Redesigning a small helical binder against an acylphosphatase

The target was an acylphosphatase from Bacteroidota, a member of a family of small enzymes that cleave acyl phosphates. The site posed a mixed chemical problem. Trp17, in a loop, offered a broad aromatic surface; Arg19 and Arg24, in a helix, carried positive charge; Glu66 carried negative charge; and Ser20, Leu23, Leu67 and Ile88 added small polar and greasy patches. A binder had to satisfy charge and bury hydrophobic surface within a few residues of each other. Every structure and every binding effect described here was computed, not measured at the bench.

Target sequence: MRKSFNIIVAGKVQGVWFRSSTLRKASDLTIVGWVRNCENGNVEIHAEGEEMDLELFVEWCKVGPELARVDDITVSEAKEVRCDDFLIANKSIG

Starting binder, 94 residues: SRLRRRIVVLPEGASADDNAEKIFAAFRSAEEERAFLREVYELYERGDEAGIRRVLRRRLAEIARRRNVRFVYSERVERALVPEIAAGAARLFQ

Folding the sequences together gives this model.
């Protein structure tokens, strides 16, 4: 079953190569969507894929890359936009 | 699939962090990225900035060849990337 999530990651998550790490993890799990840095210091992710793959992806987001310190994660269901790949974005793409 | 070489621009207007993320997004794996950063760290410990620049150029050429891409960036961008990448390597291995 395909699902779409919006994921907000809070902590020391910018300036730690979170976005490129997210792109690689998404590629590994056949997840499409985007990741961006928010002005408030958070990272925002839109992720579309098979539910089980998305669950693994969310678990990864709770940890992030080695330099990151993830303090909190908020996951909500999102409207499917049918992205073609996974990319680093400046703003929400929808 | 693509039939032509992809161009990856590292613009002067972007932060060194944003440009570093574009480079790291082009690595195949976290293992490849970590190996590159370990090499950078060893040069960083010796104070060998020119060595770090050479390793970066070599790695970009290898990726460009493997991924059929071309990186486009100025010397100013390269100068900003070196300390950004070196600082990250130091945080990982120090």
């Amino acid at each position: 079953m395909r699902k779409s999530f919006n994921i907000i990651v809070a902590g020391k998550v910018q300036g730690v190569w979170f976005r490129s790490s997210t792109l690689r993890k998404a590629s590994d799990l056949t997840i499409v969507g985007w990741v961006r840095n928010c002005e408030n210091g958070n990272v925002e992710i839109h992720a579309e894929g098979e539910e089980m793959d998305l669950e693994l992806f969310v678990e990864w987001c709770k940890v992030g890359p080695e330099l990151a310190r993830v303090d909190d994660i908020t996951v909500s269901e999102a409207k499917e936009v049918r992205c073609d790949d996974f990319l680093i974005a400046n703003k929400s793409i929808g | 699939s693509r039939l032509r070489r992809r161009i990856v621009v590292l613009p002067e207007g972007a932060s060194a962090d944003d440009n570093a993320e574009k480079i790291f997004a082009a690595f195949r794996s976290a293992e490849e990225e970590r190996a590159f950063l370990r090499e950078v760290y060893e040069l960083y410990e010796r104070g060998d900035e020119a060595g770090i620049r050479r390793v970066l150029r070599r790695r970009l050429a290898e990726i460009a060849r493997r991924r059929n891409v071309r990186f486009v960036y100025s010397e100013r961008v390269e100068r900003a990337l070196v300390p950004e990448i070196a600082a990250g390597a130091a945080r990982l291995f120090q």

In the starting model, binder helix 1 did much of the work. Asp17, Asp18 and Glu21 formed salt bridges with target Arg19, and Phe24 lay against target Trp17. From helix 2, Glu33 paired with target Arg24, Arg34 paired with target Glu66, and Leu37 also covered Trp17. Leu92, in helix 4, rested on target Glu66 and Leu67. Each candidate below was built on the best design so far.

Candidate 1. On this prediction, p.Phe24Trp in helix 1 would make binding much weaker. Phe24 had packed against target Trp17, while its backbone hydrogen-bonded to target Arg24. With tryptophan, the model no longer placed the binder reliably. Both side chains are aromatic, so the larger size of tryptophan is the likelier problem. Phe24 was kept.

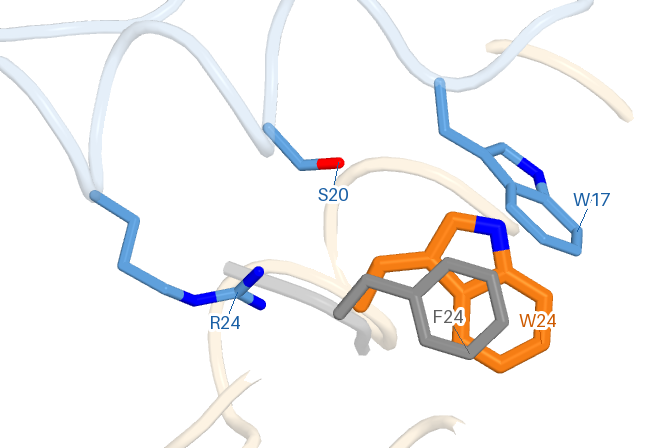
Close-up of p.Phe24Trp, with the old side chain in gray, the new one in orange and target Trp17, Ser20 and Arg24 in blue. Dashes in these pictures mark polar contacts in a single prediction; the text counts only contacts that most of the models share.

Candidate 2. If p.Ala89Phe was made in this binder, binding to the target was predicted to go down sharply. Ala89, in helix 4, had only grazed target Trp17. The phenylalanine variant gave no dependable placement, perhaps because a bulky ring had to fit where a methyl group had been. The alanine stayed.

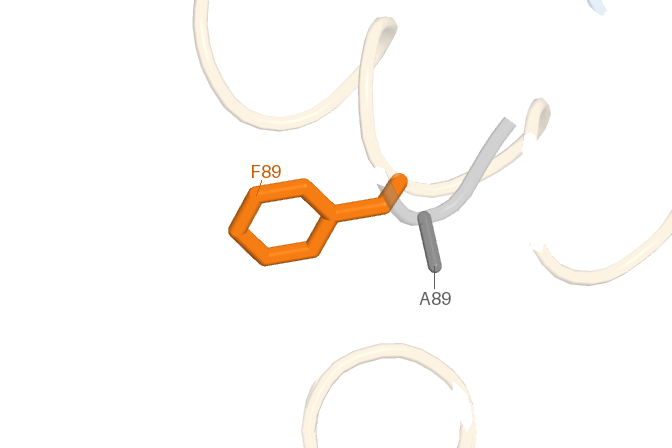
Close-up of p.Ala89Phe, with the variant laid onto the earlier design's pose and no target residue close enough to be drawn.

Candidate 3. Under the p.Glu21Arg variant, interaction with the target was predicted to be strongly disfavoured. Glu21, in helix 1, had been the busiest residue: it formed a salt bridge with target Arg19, packed against Trp17 and Arg19, and hydrogen-bonded to Ser20 and to the backbone of Arg19 and Ser20. The arginine version had no trustworthy pose. Reversing the charge probably set like against like at Arg19. Glu21 was retained.

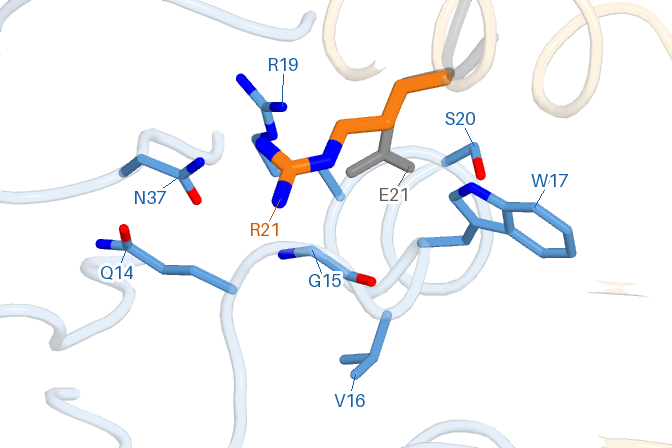
Close-up of p.Glu21Arg, with the variant laid onto the earlier design's pose and target residues including Trp17, Arg19, Ser20 and Asn37 drawn.

Candidate 4. p.Glu21Pro in the binder was expected to lower affinity for the target by a wide margin. The same network around target Arg19 and Ser20 was at stake, and again the binder could not be positioned with confidence. Proline brings no repelling charge, but, like arginine, it lacks the carboxylate that had paired with Arg19, which may be what both variants missed. The best design so far still carried Glu21.

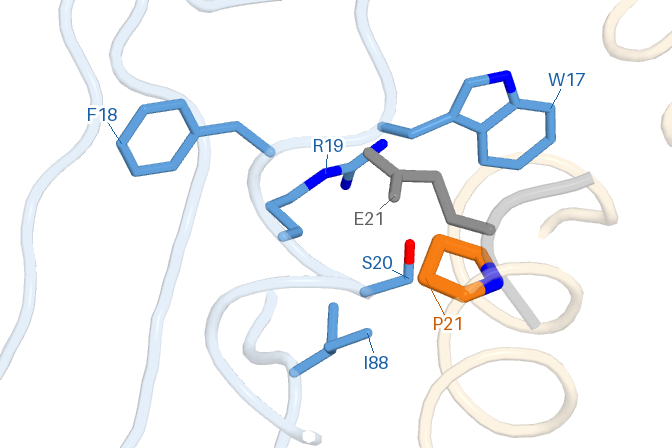
Close-up of p.Glu21Pro, with target Trp17, Phe18, Arg19, Ser20 and Ile88 drawn.

Candidate 5. On this prediction, p.Phe27His would make binding much weaker. Phe27 sat in the loop after helix 1 and made only slight contact with target Arg24. No reliable arrangement emerged with histidine. So small a contact does not explain so large a predicted loss, though histidine is more polar than phenylalanine and may have suited the position less well. Phe27 remained.

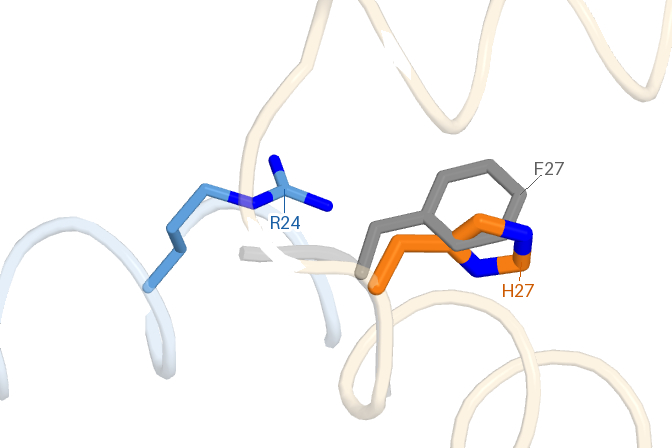
Close-up of p.Phe27His, with target Arg24 drawn.

Candidate 6. If p.Asp17Ala was made in this binder, binding to the target was predicted to go down sharply. Asp17, in helix 1, had formed a salt bridge with target Arg19. Alanine has no charge to offer that arginine, and the model lost its confident placement. Asp18 and Glu21 also paired with Arg19 in the parent, yet they did not appear to compensate. The aspartate was kept.

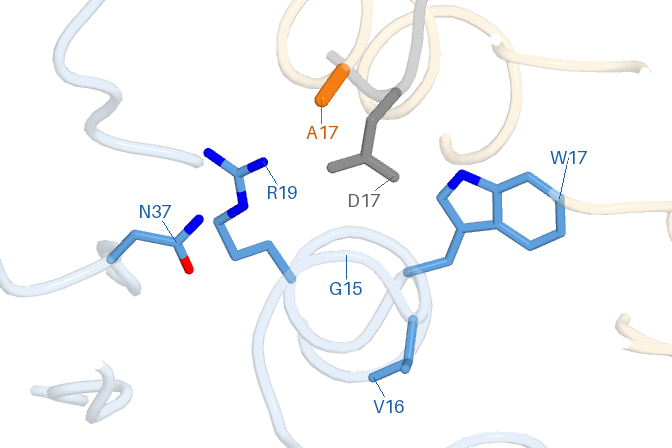
Close-up of p.Asp17Ala, with target Gly15, Val16, Trp17, Arg19 and Asn37 drawn.

Candidate 7. Under the p.Ala25Pro variant, interaction with the target was predicted to be strongly disfavoured. Ala25, in helix 1, had lightly touched target Ser20, Leu23 and Arg24. With proline, the docked position became uncertain. Proline fits poorly within most helices, so the damage may have reached beyond this one side chain. Ala25 stayed in place.

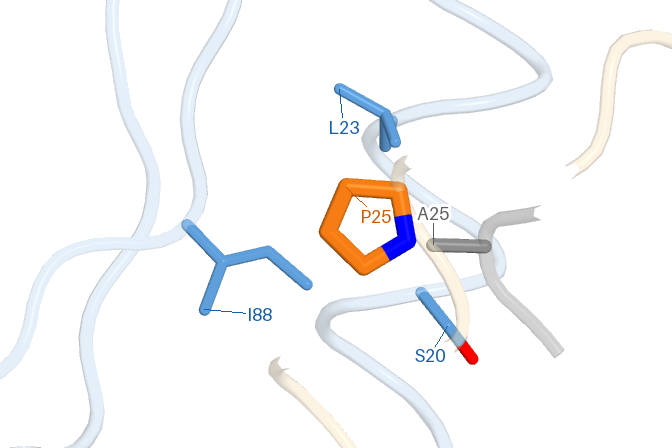
Close-up of p.Ala25Pro, with target Ser20, Leu23 and Ile88 drawn.

Candidate 8. p.Leu37Met in the binder was expected to lower affinity for the target by a wide margin. Leu37, in helix 2, had packed on target Trp17. Methionine is also hydrophobic, yet the model found no pose it could support. The difference in side-chain shape may matter here, but the contacts alone do not settle it. Leucine was retained.

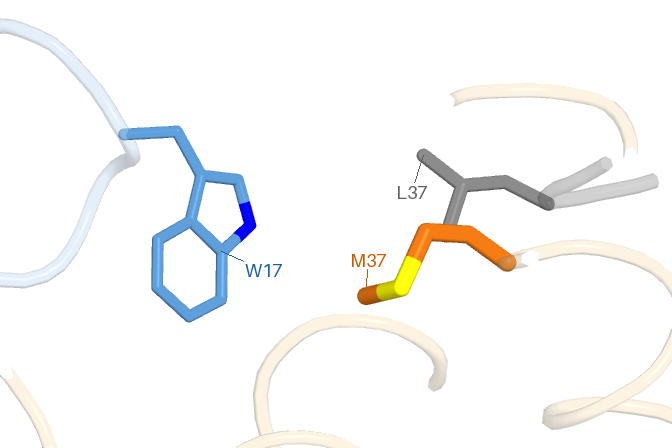
Close-up of p.Leu37Met, with target Trp17 drawn.

Candidate 9. On this prediction, p.Glu84Asp would make binding stronger, and it became the best design so far. Residue 84, in helix 4, brushed target Trp17 both before and after the replacement. Aspartate keeps the negative charge on a shorter side chain. Elsewhere, binder Ala25 now packed on target Leu23, but the contacts do not show how the two changes were linked.

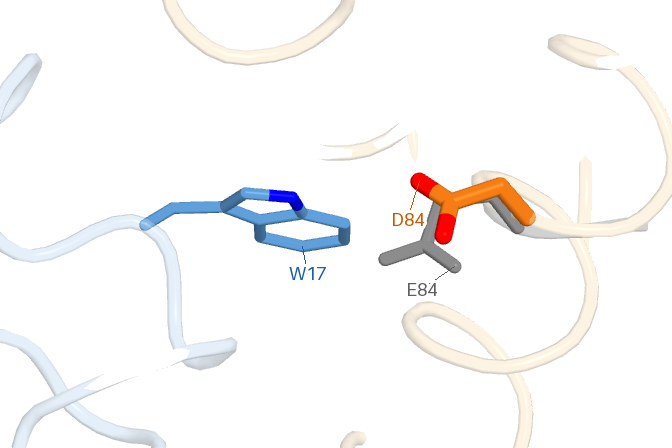
Close-up of p.Glu84Asp, with target Trp17 drawn.

Candidate 10. If p.Lys22Gln was added to the design carrying p.Glu84Asp, binding to the target was predicted to go up, and the replacement was carried forward. Lys22, in helix 1, had no steady contact with the target; Gln22 lightly met target Ile88. Meanwhile, the packing of Ala25 on target Ser20 was lost, so the contacts give no clear account of the gain. Removing a positive charge from a helix that faces target arginines may have helped.

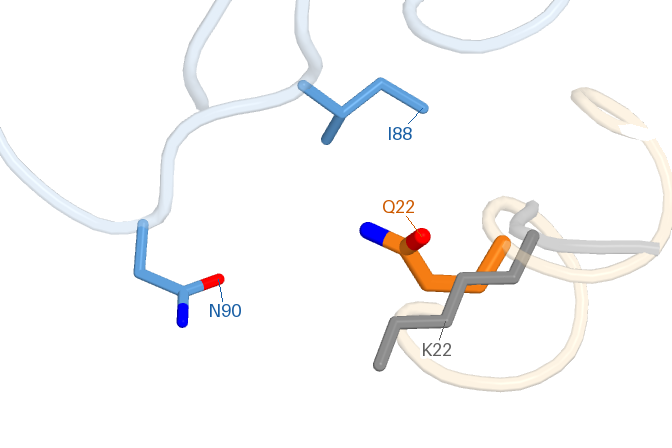
Close-up of p.Lys22Gln, with target Ile88 and Asn90 drawn.

Candidate 11. Under the p.Glu75Asp variant, interaction with the target was predicted to be essentially unaffected. Residue 75, in helix 4, had no steady contact with the target in either form, and its negative charge was preserved. That fits the flat result. The replacement was not adopted, and the best design so far kept Glu75.

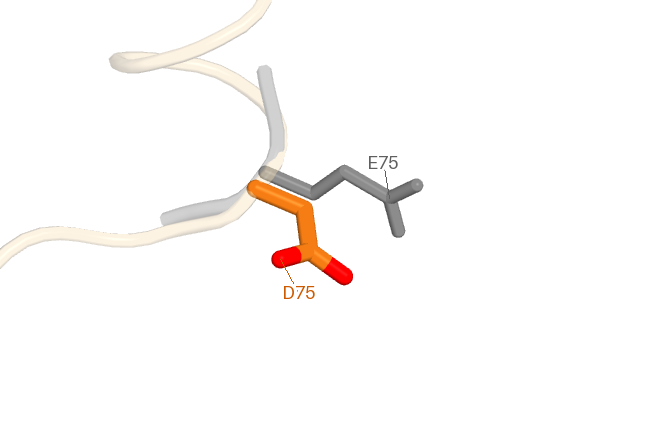
Close-up of p.Glu75Asp, with no target residue close enough to be drawn.

Candidate 12. p.Gly88Ser in the binder was expected to lower affinity for the target by a wide margin. Gly88, in helix 4, had skimmed target Trp17 and Leu67. Serine adds only a small polar side chain, yet the complex could no longer be placed with assurance. Even that extra bulk may have been too much for a close approach. Glycine was kept.

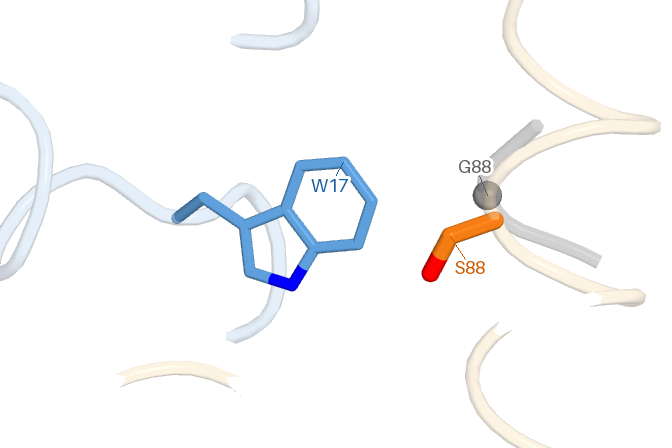
Close-up of p.Gly88Ser, with target Trp17 drawn.

Candidate 13. On this prediction, p.Ala26Leu would make binding stronger, and it joined p.Glu84Asp and p.Lys22Gln in the best design so far. Residue 26, in helix 1, had no steady contact with the target as alanine or as leucine. Its neighbour Ala25 regained packing on target Ser20, so the benefit may have been indirect, though the contacts do not establish how.

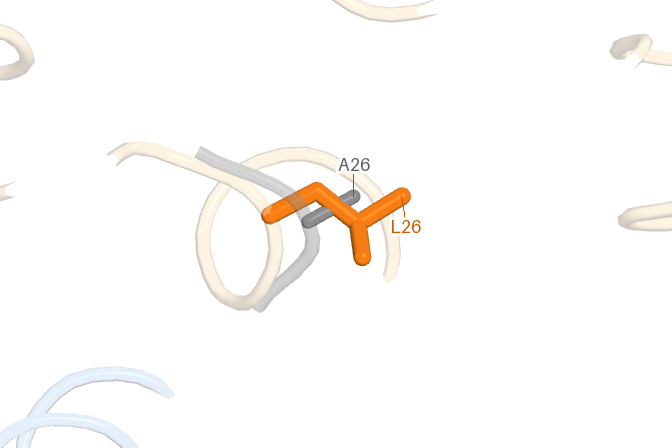
Close-up of p.Ala26Leu, with no target residue close enough to be drawn.

Candidate 14. If p.Arg91Lys was made in this binder, binding to the target was predicted to stay put. Arg91, in helix 4, packed on target Leu67, whereas Lys91 only just reached it. Both residues are positively charged, and the weaker contact had little predicted cost. Arg91 remained in the best design so far.

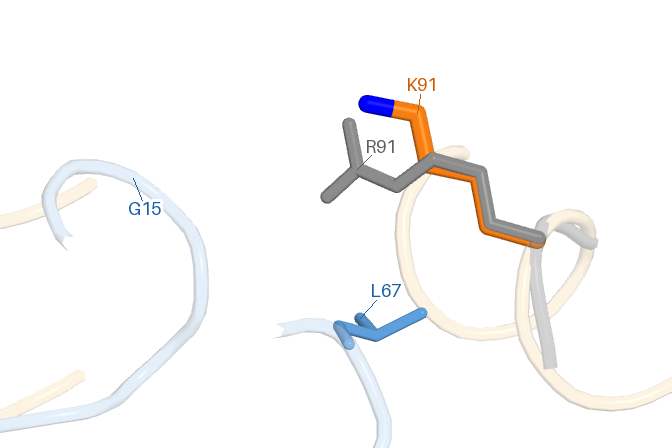
Close-up of p.Arg91Lys, with target Gly15 and Leu67 drawn.

Candidate 15. Under the p.Ala25Leu variant, interaction with the target was predicted to be strongly disfavoured. By this stage Ala25 packed on target Ser20 and Leu23. Leucine offers more greasy surface, but the binder lost its well-defined position. The larger side chain probably did not fit a contact made by a methyl group. Ala25 was retained.

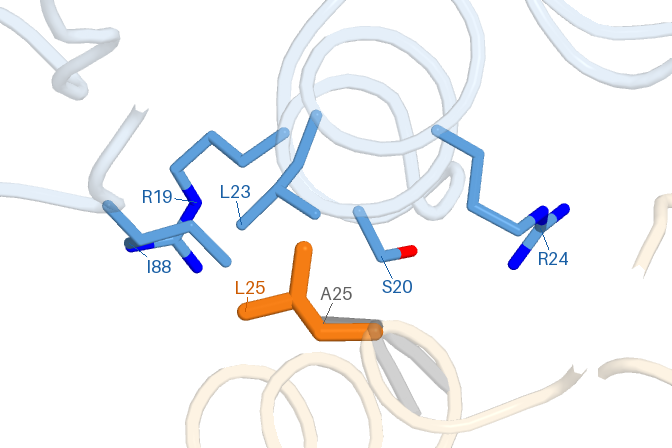
Close-up of p.Ala25Leu, with the variant laid onto the earlier design's pose and target Arg19, Ser20, Leu23, Arg24 and Ile88 drawn.

Candidate 16. p.Leu37Glu in the binder was expected to lower affinity for the target by a wide margin. Leu37 still packed on target Trp17, and glutamate put a charge where a hydrophobic side chain had been. No confident placement survived. The loss of greasy character is a reasonable suspect, although methionine, which kept it, had fared badly too. Leucine stayed.

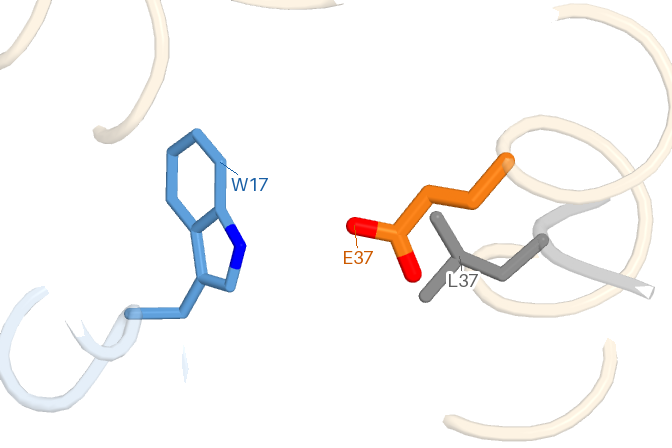
Close-up of p.Leu37Glu, with target Trp17 drawn.

The overall best design therefore carried p.Glu84Asp + p.Lys22Gln + p.Ala26Leu. It was predicted to bind far better than the starting binder, and its modelled interface was confident.

Final binder: SRLRRRIVVLPEGASADDNAEQIFALFRSAEEERAFLREVYELYERGDEAGIRRVLRRRLAEIARRRNVRFVYSERVERALVPDIAAGAARLFQ

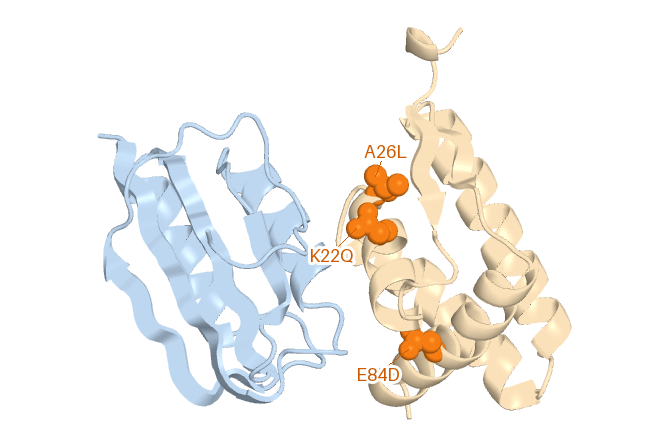
The whole final complex, with the target in pale blue, the binder in pale orange and the side chains that differ from the start shown as orange spheres.

The predictions favor a binder that meets target Arg19 with negative charge. Asp17 and Glu21 should be kept: alanine at 17, and arginine or proline at 21, were all predicted to be much worse. Asp18 shares that arginine, while Glu33 pairs with target Arg24 and Arg34 with target Glu66; these three were never varied, so their importance is inferred from contacts alone.

Target Trp17 calls for well-fitted hydrophobic cover. Phe24 was preferred to tryptophan, and Leu37 to both methionine and glutamate, so neither extra size nor a merely similar side chain is a safe substitute. Leu92 covers target Glu66 and Leu67 but was not tested.

Small residues suit the close approaches. Alanine is favored at 25 over leucine and proline, alanine at 89 over phenylalanine, and glycine at 88 over serine. Phe27 is best left alone, since histidine was predicted to do badly there, for reasons the contacts leave open. Arg91 tolerated lysine, and Glu75 tolerated aspartate.

The predicted gains came from positions with little or no direct contact: aspartate at 84, glutamine at 22 and leucine at 26. Each helped when added in turn, but none was tested alone in the starting binder except p.Glu84Asp. Their mechanism remains uncertain. The predictions favor preserving the charged and aromatic core and seeking improvement around its edges.